# Side-chain changes in a nanobody against an *Acidaminococcus* excisionase-family protein

The target is an excisionase-family DNA-binding protein from *Acidaminococcus*, possibly a single domain of it. The site combines hydrophobic residues on helices and loops with polar and charged neighbors.

Target sequence: MIEQKLFSVQQAAREYFCGKISRAKIYQLVQQNQIESIHVGKRILIPESSLDSFCQLNSTVPNREKEVV

Starting nanobody: QVQLQQSGGGLVQAGGSLRLSCAASGRTSVILRDGWFRQAPGKEREFVGGILKFTGKTTYADSVRGRFTISRDDAKATVYLQMNSLKPEDTAVYYCATLVLDLDSDDLKPYVIWGQGTQVTVSS

Predicted complex (target, then binder):
């Protein structure tokens, strides 16, 4: 069994991202399903693996869609 | 916008070593991961290895595991690829790639910025 840390949104901001990504941005990423989370009642818990996956490069690199104006 | 400047590369005999560098500069978007890819003539670009910015965790393609090592110097905003025990099949153009998050974007979707590429040639 693999143990992994579950992060609150505040813990993800302060501890995982070292203050570089705010709580508000992390909530937005969760709402957009860019970071997988677990909802326990009103709480949002984020497995470390979900944060790691958000930060991964994959072998298929997406095009830069933001240059479409 | 983040810009990547590669250095290193060149010609080396089989069994030799090279170190590639990739220096990030420009606007401070959040870097999520640095990685290395390579492309040999007539082949698709393939993943070589990567390092997560916030955890330092590394991953490598099976073909280079044990021979290549990724490291990072945060003070210089530079990532390195140490290539040891080089083989002719390592010959390729090597690209650094950095996954960035633009905090000012509306959708907060990460995107990749590529270095210019550097040739590595391993002679037998």

All structures here are models, and the effects on binding are computed estimates without experimental testing. Numbering runs sequentially along each chain, rather than by an antibody scheme.

Initially, binder L32, L99 and P110 pack around target F54, C55 and L57, and binder L108 lies against target K25, Q28 and L29. In CDR2, binder F54 meets target Y16, F17 and K20, while binder K57 forms salt bridges with target E48 and D52. Every mutation is in the binder, and each variant is compared with the parent sequence, the best design up to that point.

## D107F + L108M

D107F + L108M is predicted to impair binding. In CDR3, F107 trades a backbone hydrogen bond to target Q34 for packing on target Q32 and Q34. M108 keeps the leucine's contacts and adds a backbone bond to target Q32, while binder Y111 leaves target R64. An aromatic ring may suit these polar glutamines poorly, but neither mutation is isolated.

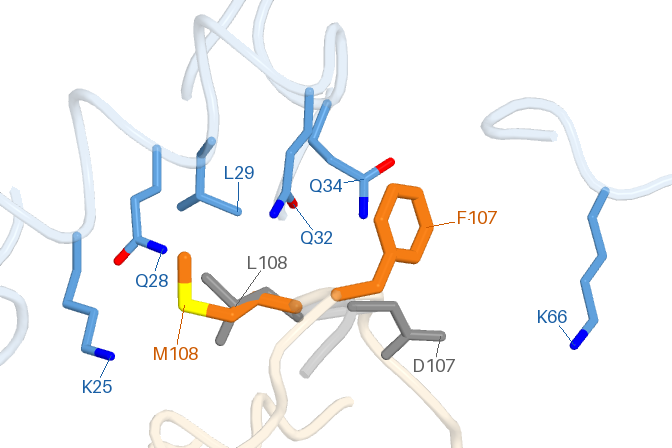
D107F + L108M near target K25, Q28, L29, Q32 and Q34, with old side chains gray, new ones orange and target residues blue. The close-ups each come from a single predicted structure, whose polar contacts are dashed; a bond that most other predictions lack is treated as absent in the text.

## D106Q + D107G

The calculation favors D106Q + D107G, which becomes the parent sequence. The aspartates made backbone hydrogen bonds to target Q28 and Q34. In the shifted pose, Q106 has no steady contact and G107 bonds through its backbone to target K25. Binder R33 also gains bonds to the backbone of target Q56 and S59. Removing two negative charges and adding a flexible glycine may let CDR3 settle more comfortably.

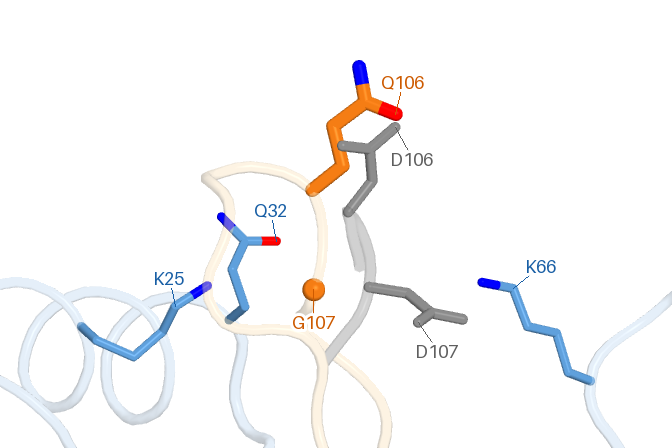
D106Q + D107G with target K25, Q32 and K66.

## R33S

R33S is predicted to boost binding and is carried forward. The CDR1 arginine hydrogen-bonded to the backbone of target Q56, L57 and S59, whereas serine bonds to that of target C55. The pose moves, bringing binder F47, L52 and A97 against target N58, Q56 and L57, respectively. A small polar side chain plausibly permits a closer fit while still satisfying the target's backbone.

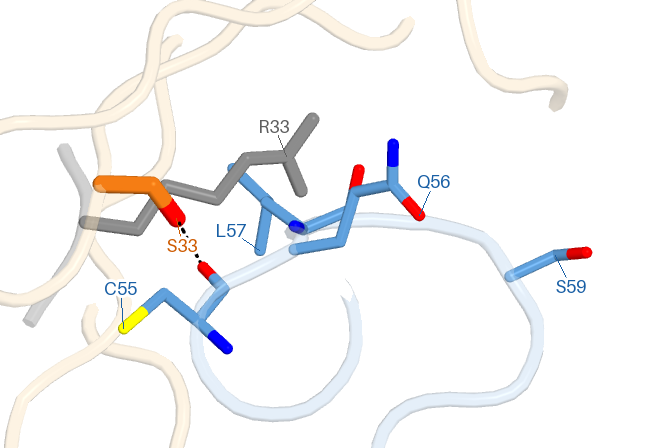
R33S beside target C55, Q56, L57 and S59.

## V112T

V112T leaves predicted binding essentially unchanged and is not retained. Valine packs on target L57, while the similarly shaped but more polar threonine only grazes target L57, R64 and E65. This CDR3 contact appears to contribute little.

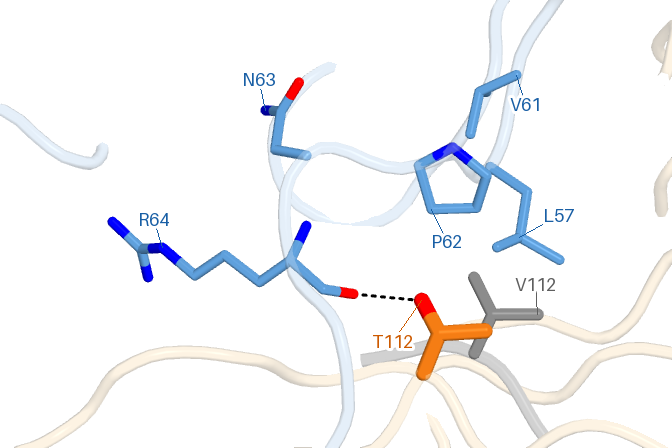
V112T near target L57, V61, P62 and R64.

## L52R + L101T

L52R + L101T ranks far lower than the parent sequence. In CDR2, arginine retains the leucine's packing on target D52, C55 and Q56 and adds hydrogen bonds to target D52 and Q56. T101 loses a faint contact with target F54, and binder L108 leaves target Q28. The new bonds may not repay the cost of placing polar groups where two leucines sat.

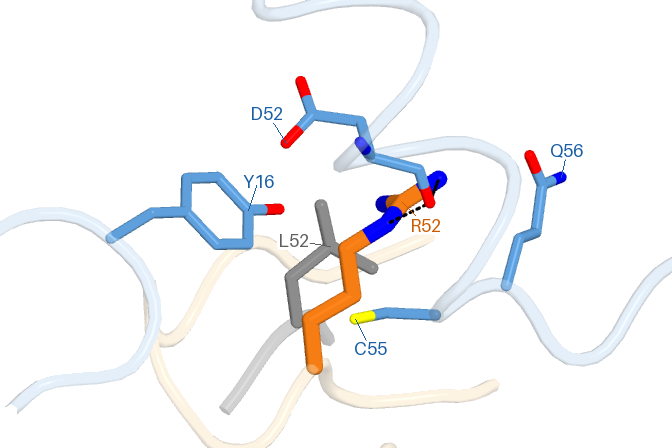
L52R among target Y16, D52, C55 and Q56.

## L32E + L103I

L32E + L103I is strongly disfavored by the calculation, and the variant cannot be placed reliably on the target. Previously, binder L32 packed on target F54 and C55, and binder L103 brushed target K20 and K25. A carboxylate on that hydrophobic patch is the likelier cause, although L103I may contribute.

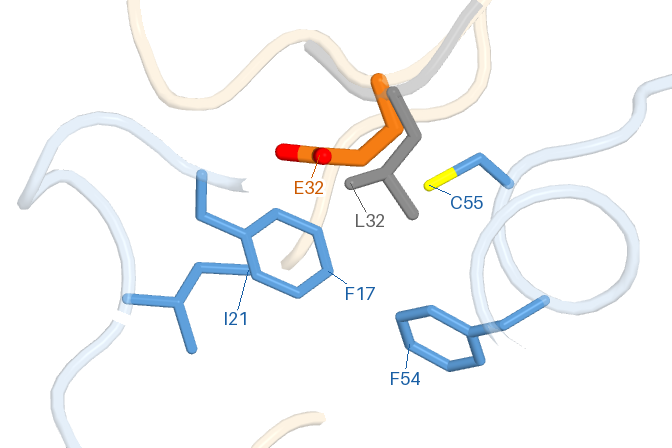
L32E, overlaid on the parent's pose, with target F17, I21, F54 and C55.

## G35N + D102E

G35N + D102E ranks about level with the parent sequence, which stays in place. N35 packs on target L57, which glycine hardly reached, and the longer E102 forms a new salt bridge with target K66. Binder L101 gains packing too, but binder F47 and A97 lose their contacts with target N58 and L57. The gains and losses may cancel.

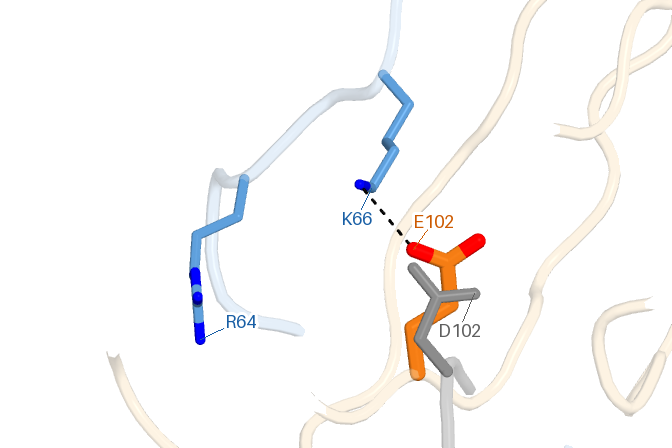
D102E near target R64 and K66.

## L32I + Y111P

L32I + Y111P is predicted to diminish binding sharply. Isoleucine packs on target F54 and C55 as leucine did, and proline gives up only a glancing contact with target R64. However, binder L108 comes away from target K25 and Q28. Proline may distort CDR3, or isoleucine's branching may fit less well; the variant cannot separate these explanations.

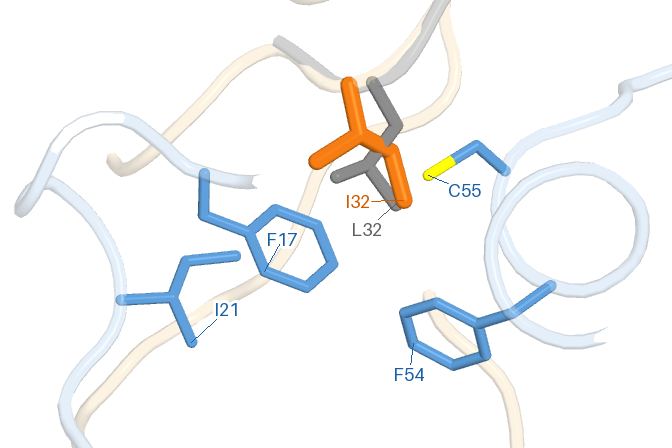
L32I against target F17, I21, F54 and C55.

## L108D

L108D makes no appreciable difference to predicted binding and is set aside. Leucine packs on target K25, Q28 and L29 and makes a backbone bond to target Q34, whereas aspartate barely reaches the surface. Attraction to target K25 might compensate, or the packing may matter less than its extent suggests.

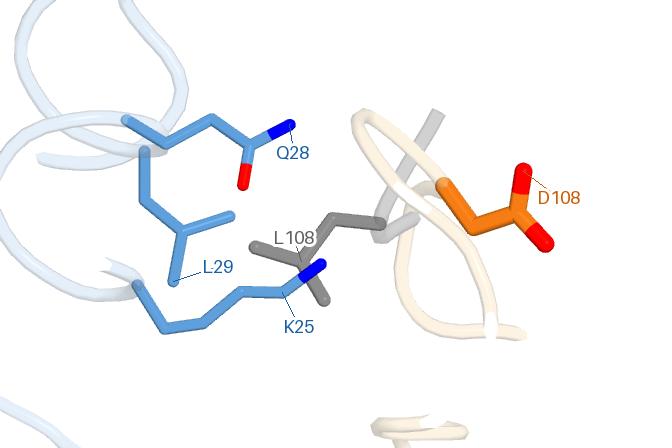
L108D beside target K25, Q28 and L29.

## G35V + L103Y + Y111V

The calculation disfavors G35V + L103Y + Y111V. V35 and Y103 turn light contacts into packing on target L57 and K25, respectively, while V111 brushes target V68 instead of R64. Binder A97 loses target L57, and binder L108 loses its bond to target Q34. The added bulk may displace existing contacts.

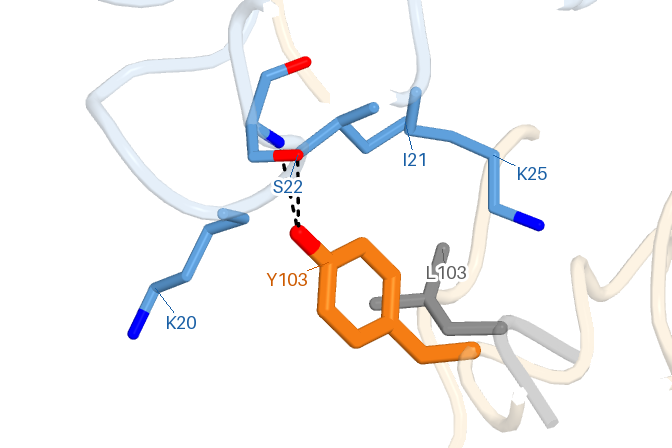
L103Y near target K20, I21, S22 and K25.

## T28S + S33R + Y111E

T28S + S33R + Y111E is predicted to impair binding severely. Binder position 28 has no steady contact in either form, and E111 loses the tyrosine's light touch on target R64. The restored arginine bonds to the backbone of target Q56 and S59 instead of C55. The pose shifts and binder F47 and A97 disengage, undoing contacts gained with R33S. This agrees with a preference for serine, though the other mutations may add to the loss.

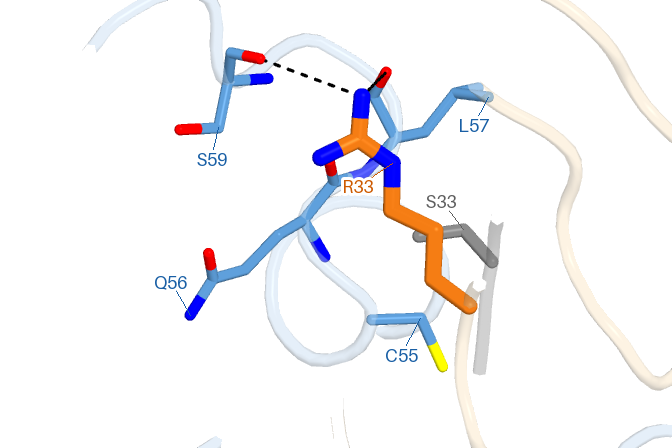
S33R with target C55, Q56, L57 and S59.

## S29P + K53Y + V112T

S29P + K53Y + V112T is predicted to improve binding and becomes the parent sequence. Binder positions 29 and 53 make no steady target contact before or after, and T112 again loosens the packing on target L57. Binder L103 gains packing on target I21. Since V112T alone was neutral, the benefit probably involves the other mutations, perhaps through the shape of CDR1 and CDR2, but direct contacts do not explain it.

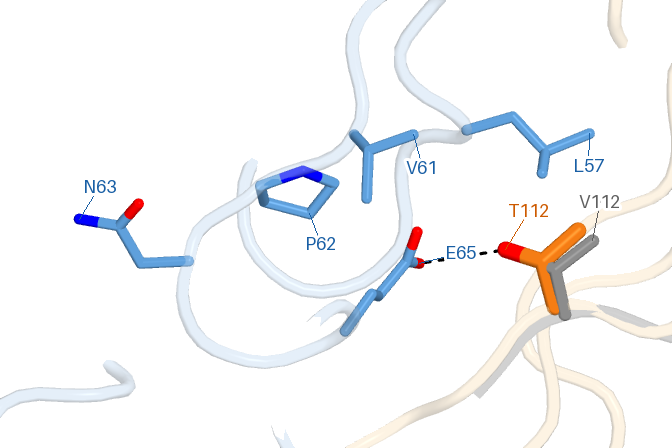
V112T near target L57, V61, P62 and E65.

## D34I + L108N + T112V

D34I + L108N + T112V ranks lower. I34, like the aspartate, only skims target L57, while V112 restores packing there. N108 hydrogen-bonds to target K25 and Q32 but gives up the leucine's contacts with target Q28 and Q34. Binder A97 and L99 lose target L57, and binder F54 loses target Y16. These losses may outweigh the new polar bonds.

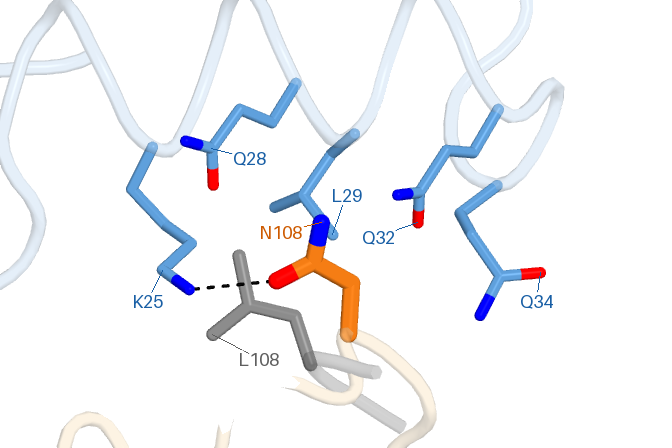
L108N with target K25, Q28, L29, Q32 and Q34.

## S33H + T55I + L108Y

Predicted binding is greatly diminished by S33H + T55I + L108Y. H33 keeps a bond to the backbone of target C55 but exchanges the one to L57 for Q56. I55 packs on target Y16 as threonine did. Y108 gains target Q32 while losing K25 and Q34. The pose shifts, separating binder A97 from target L57 and binder F54 from target Y16, which suggests that the larger side chains are hard to accommodate together.

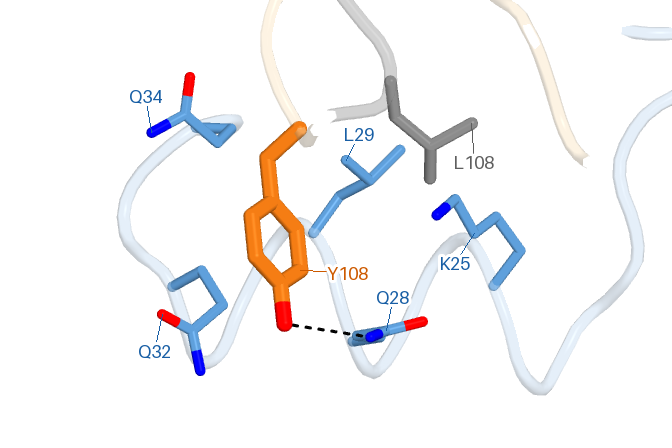
L108Y beside target K25, Q28, L29, Q32 and Q34.

## L32G

L32G is predicted to impair binding. Leucine covers target F54 and C55, whereas glycine retains only a faint contact with target C55. Binder K57 also loses packing on target D52. This single mutation supports a real role for hydrophobic packing at binder position 32, although added loop flexibility could contribute.

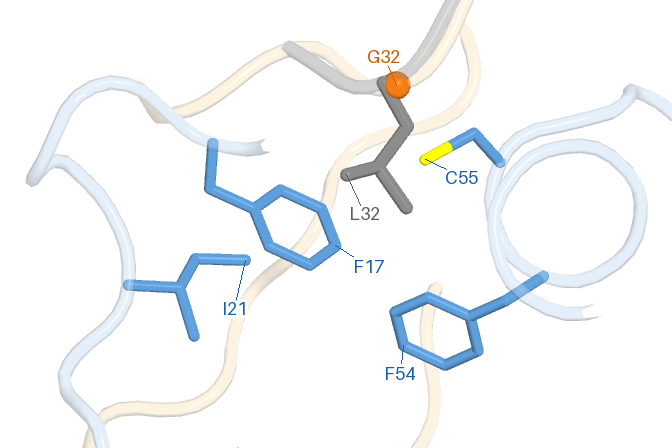
L32G opposite target F17, I21, F54 and C55.

## T112I

The calculation is indifferent to T112I, so threonine remains. Isoleucine packs on target L57 and V61, where threonine only brushed L57. As with valine, more hydrophobic contact at this position brings no evident reward.

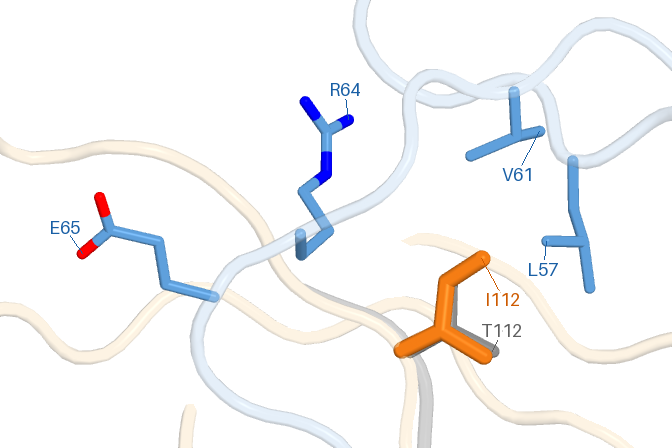
T112I near target L57, V61, R64 and E65.

## L99Q + L108N

L99Q + L108N ranks much lower. Binder L99 packed on target C55 and L57, but glutamine keeps only L57. N108 again replaces part of the leucine's packing with hydrogen bonds to target K25 and Q32. The pose shifts, and binder F54 and L103 leave target Y16 and I21. A polar amide probably suits the patch beneath position 99 poorly, but L108N may share responsibility.

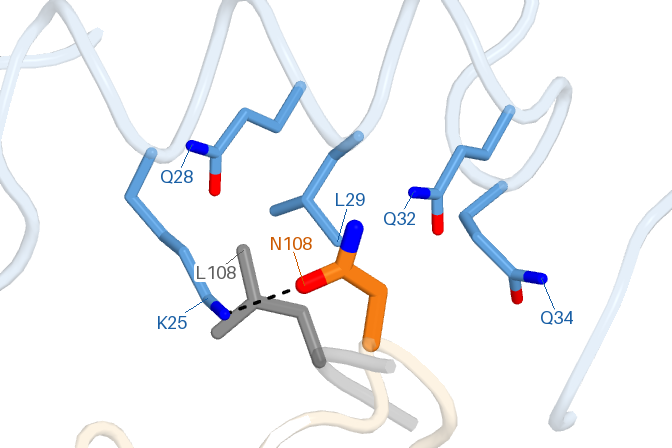
L108N among target K25, Q28, L29, Q32 and Q34.

## The resulting design

The best design carries S29P + R33S + K53Y + D106Q + D107G + V112T. It ranks far higher than the starting nanobody, and its interface is predicted with confidence.

Final sequence: QVQLQQSGGGLVQAGGSLRLSCAASGRTPVILSDGWFRQAPGKEREFVGGILYFTGKTTYADSVRGRFTISRDDAKATVYLQMNSLKPEDTAVYYCATLVLDLDSQGLKPYTIWGQGTQVTVSS

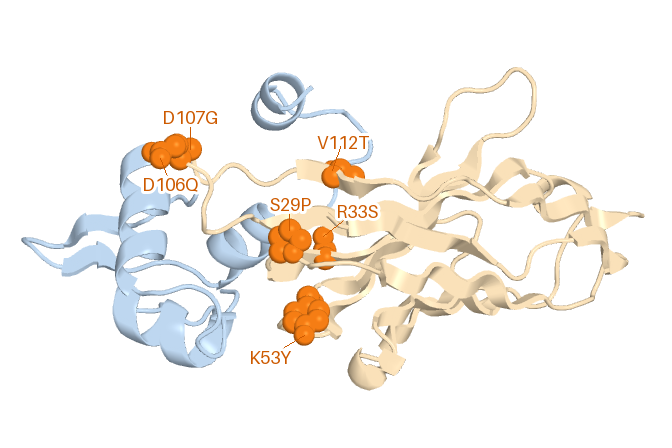
The final complex, with the target pale blue, the binder pale orange and side chains that differ from the start as orange spheres.

## What the predictions favor

The predictions favor hydrophobic cover for target F54, C55 and L57, supplied by binder L32, F37, L52, A97, L99 and P110. Leucine at binder position 32 has the most direct support; the evidence for L52 and L99 comes from combined mutations. Alongside them, binder position 33 is best small and polar, with serine bonding to the target's backbone.

Binder F54 against target Y16, F17 and K20, and binder K57 against target E48 and D52, persist in the final model, though neither was varied. In CDR3, Q106 with G107 is preferred to two aspartates, and both ultimately contact the target through their backbone. Binder L108 packs extensively yet tolerates aspartate, and position 112 accepts threonine, valine or isoleucine. P29 and Y53 accompany a gain without steady contacts of their own.

The calculations argue against removing the side chain at binder position 32 or restoring arginine at 33. Less directly, they discourage polar or charged replacements for the central leucines, and added bulk or hydrogen bonds that come at the expense of packing on target L57 and Y16.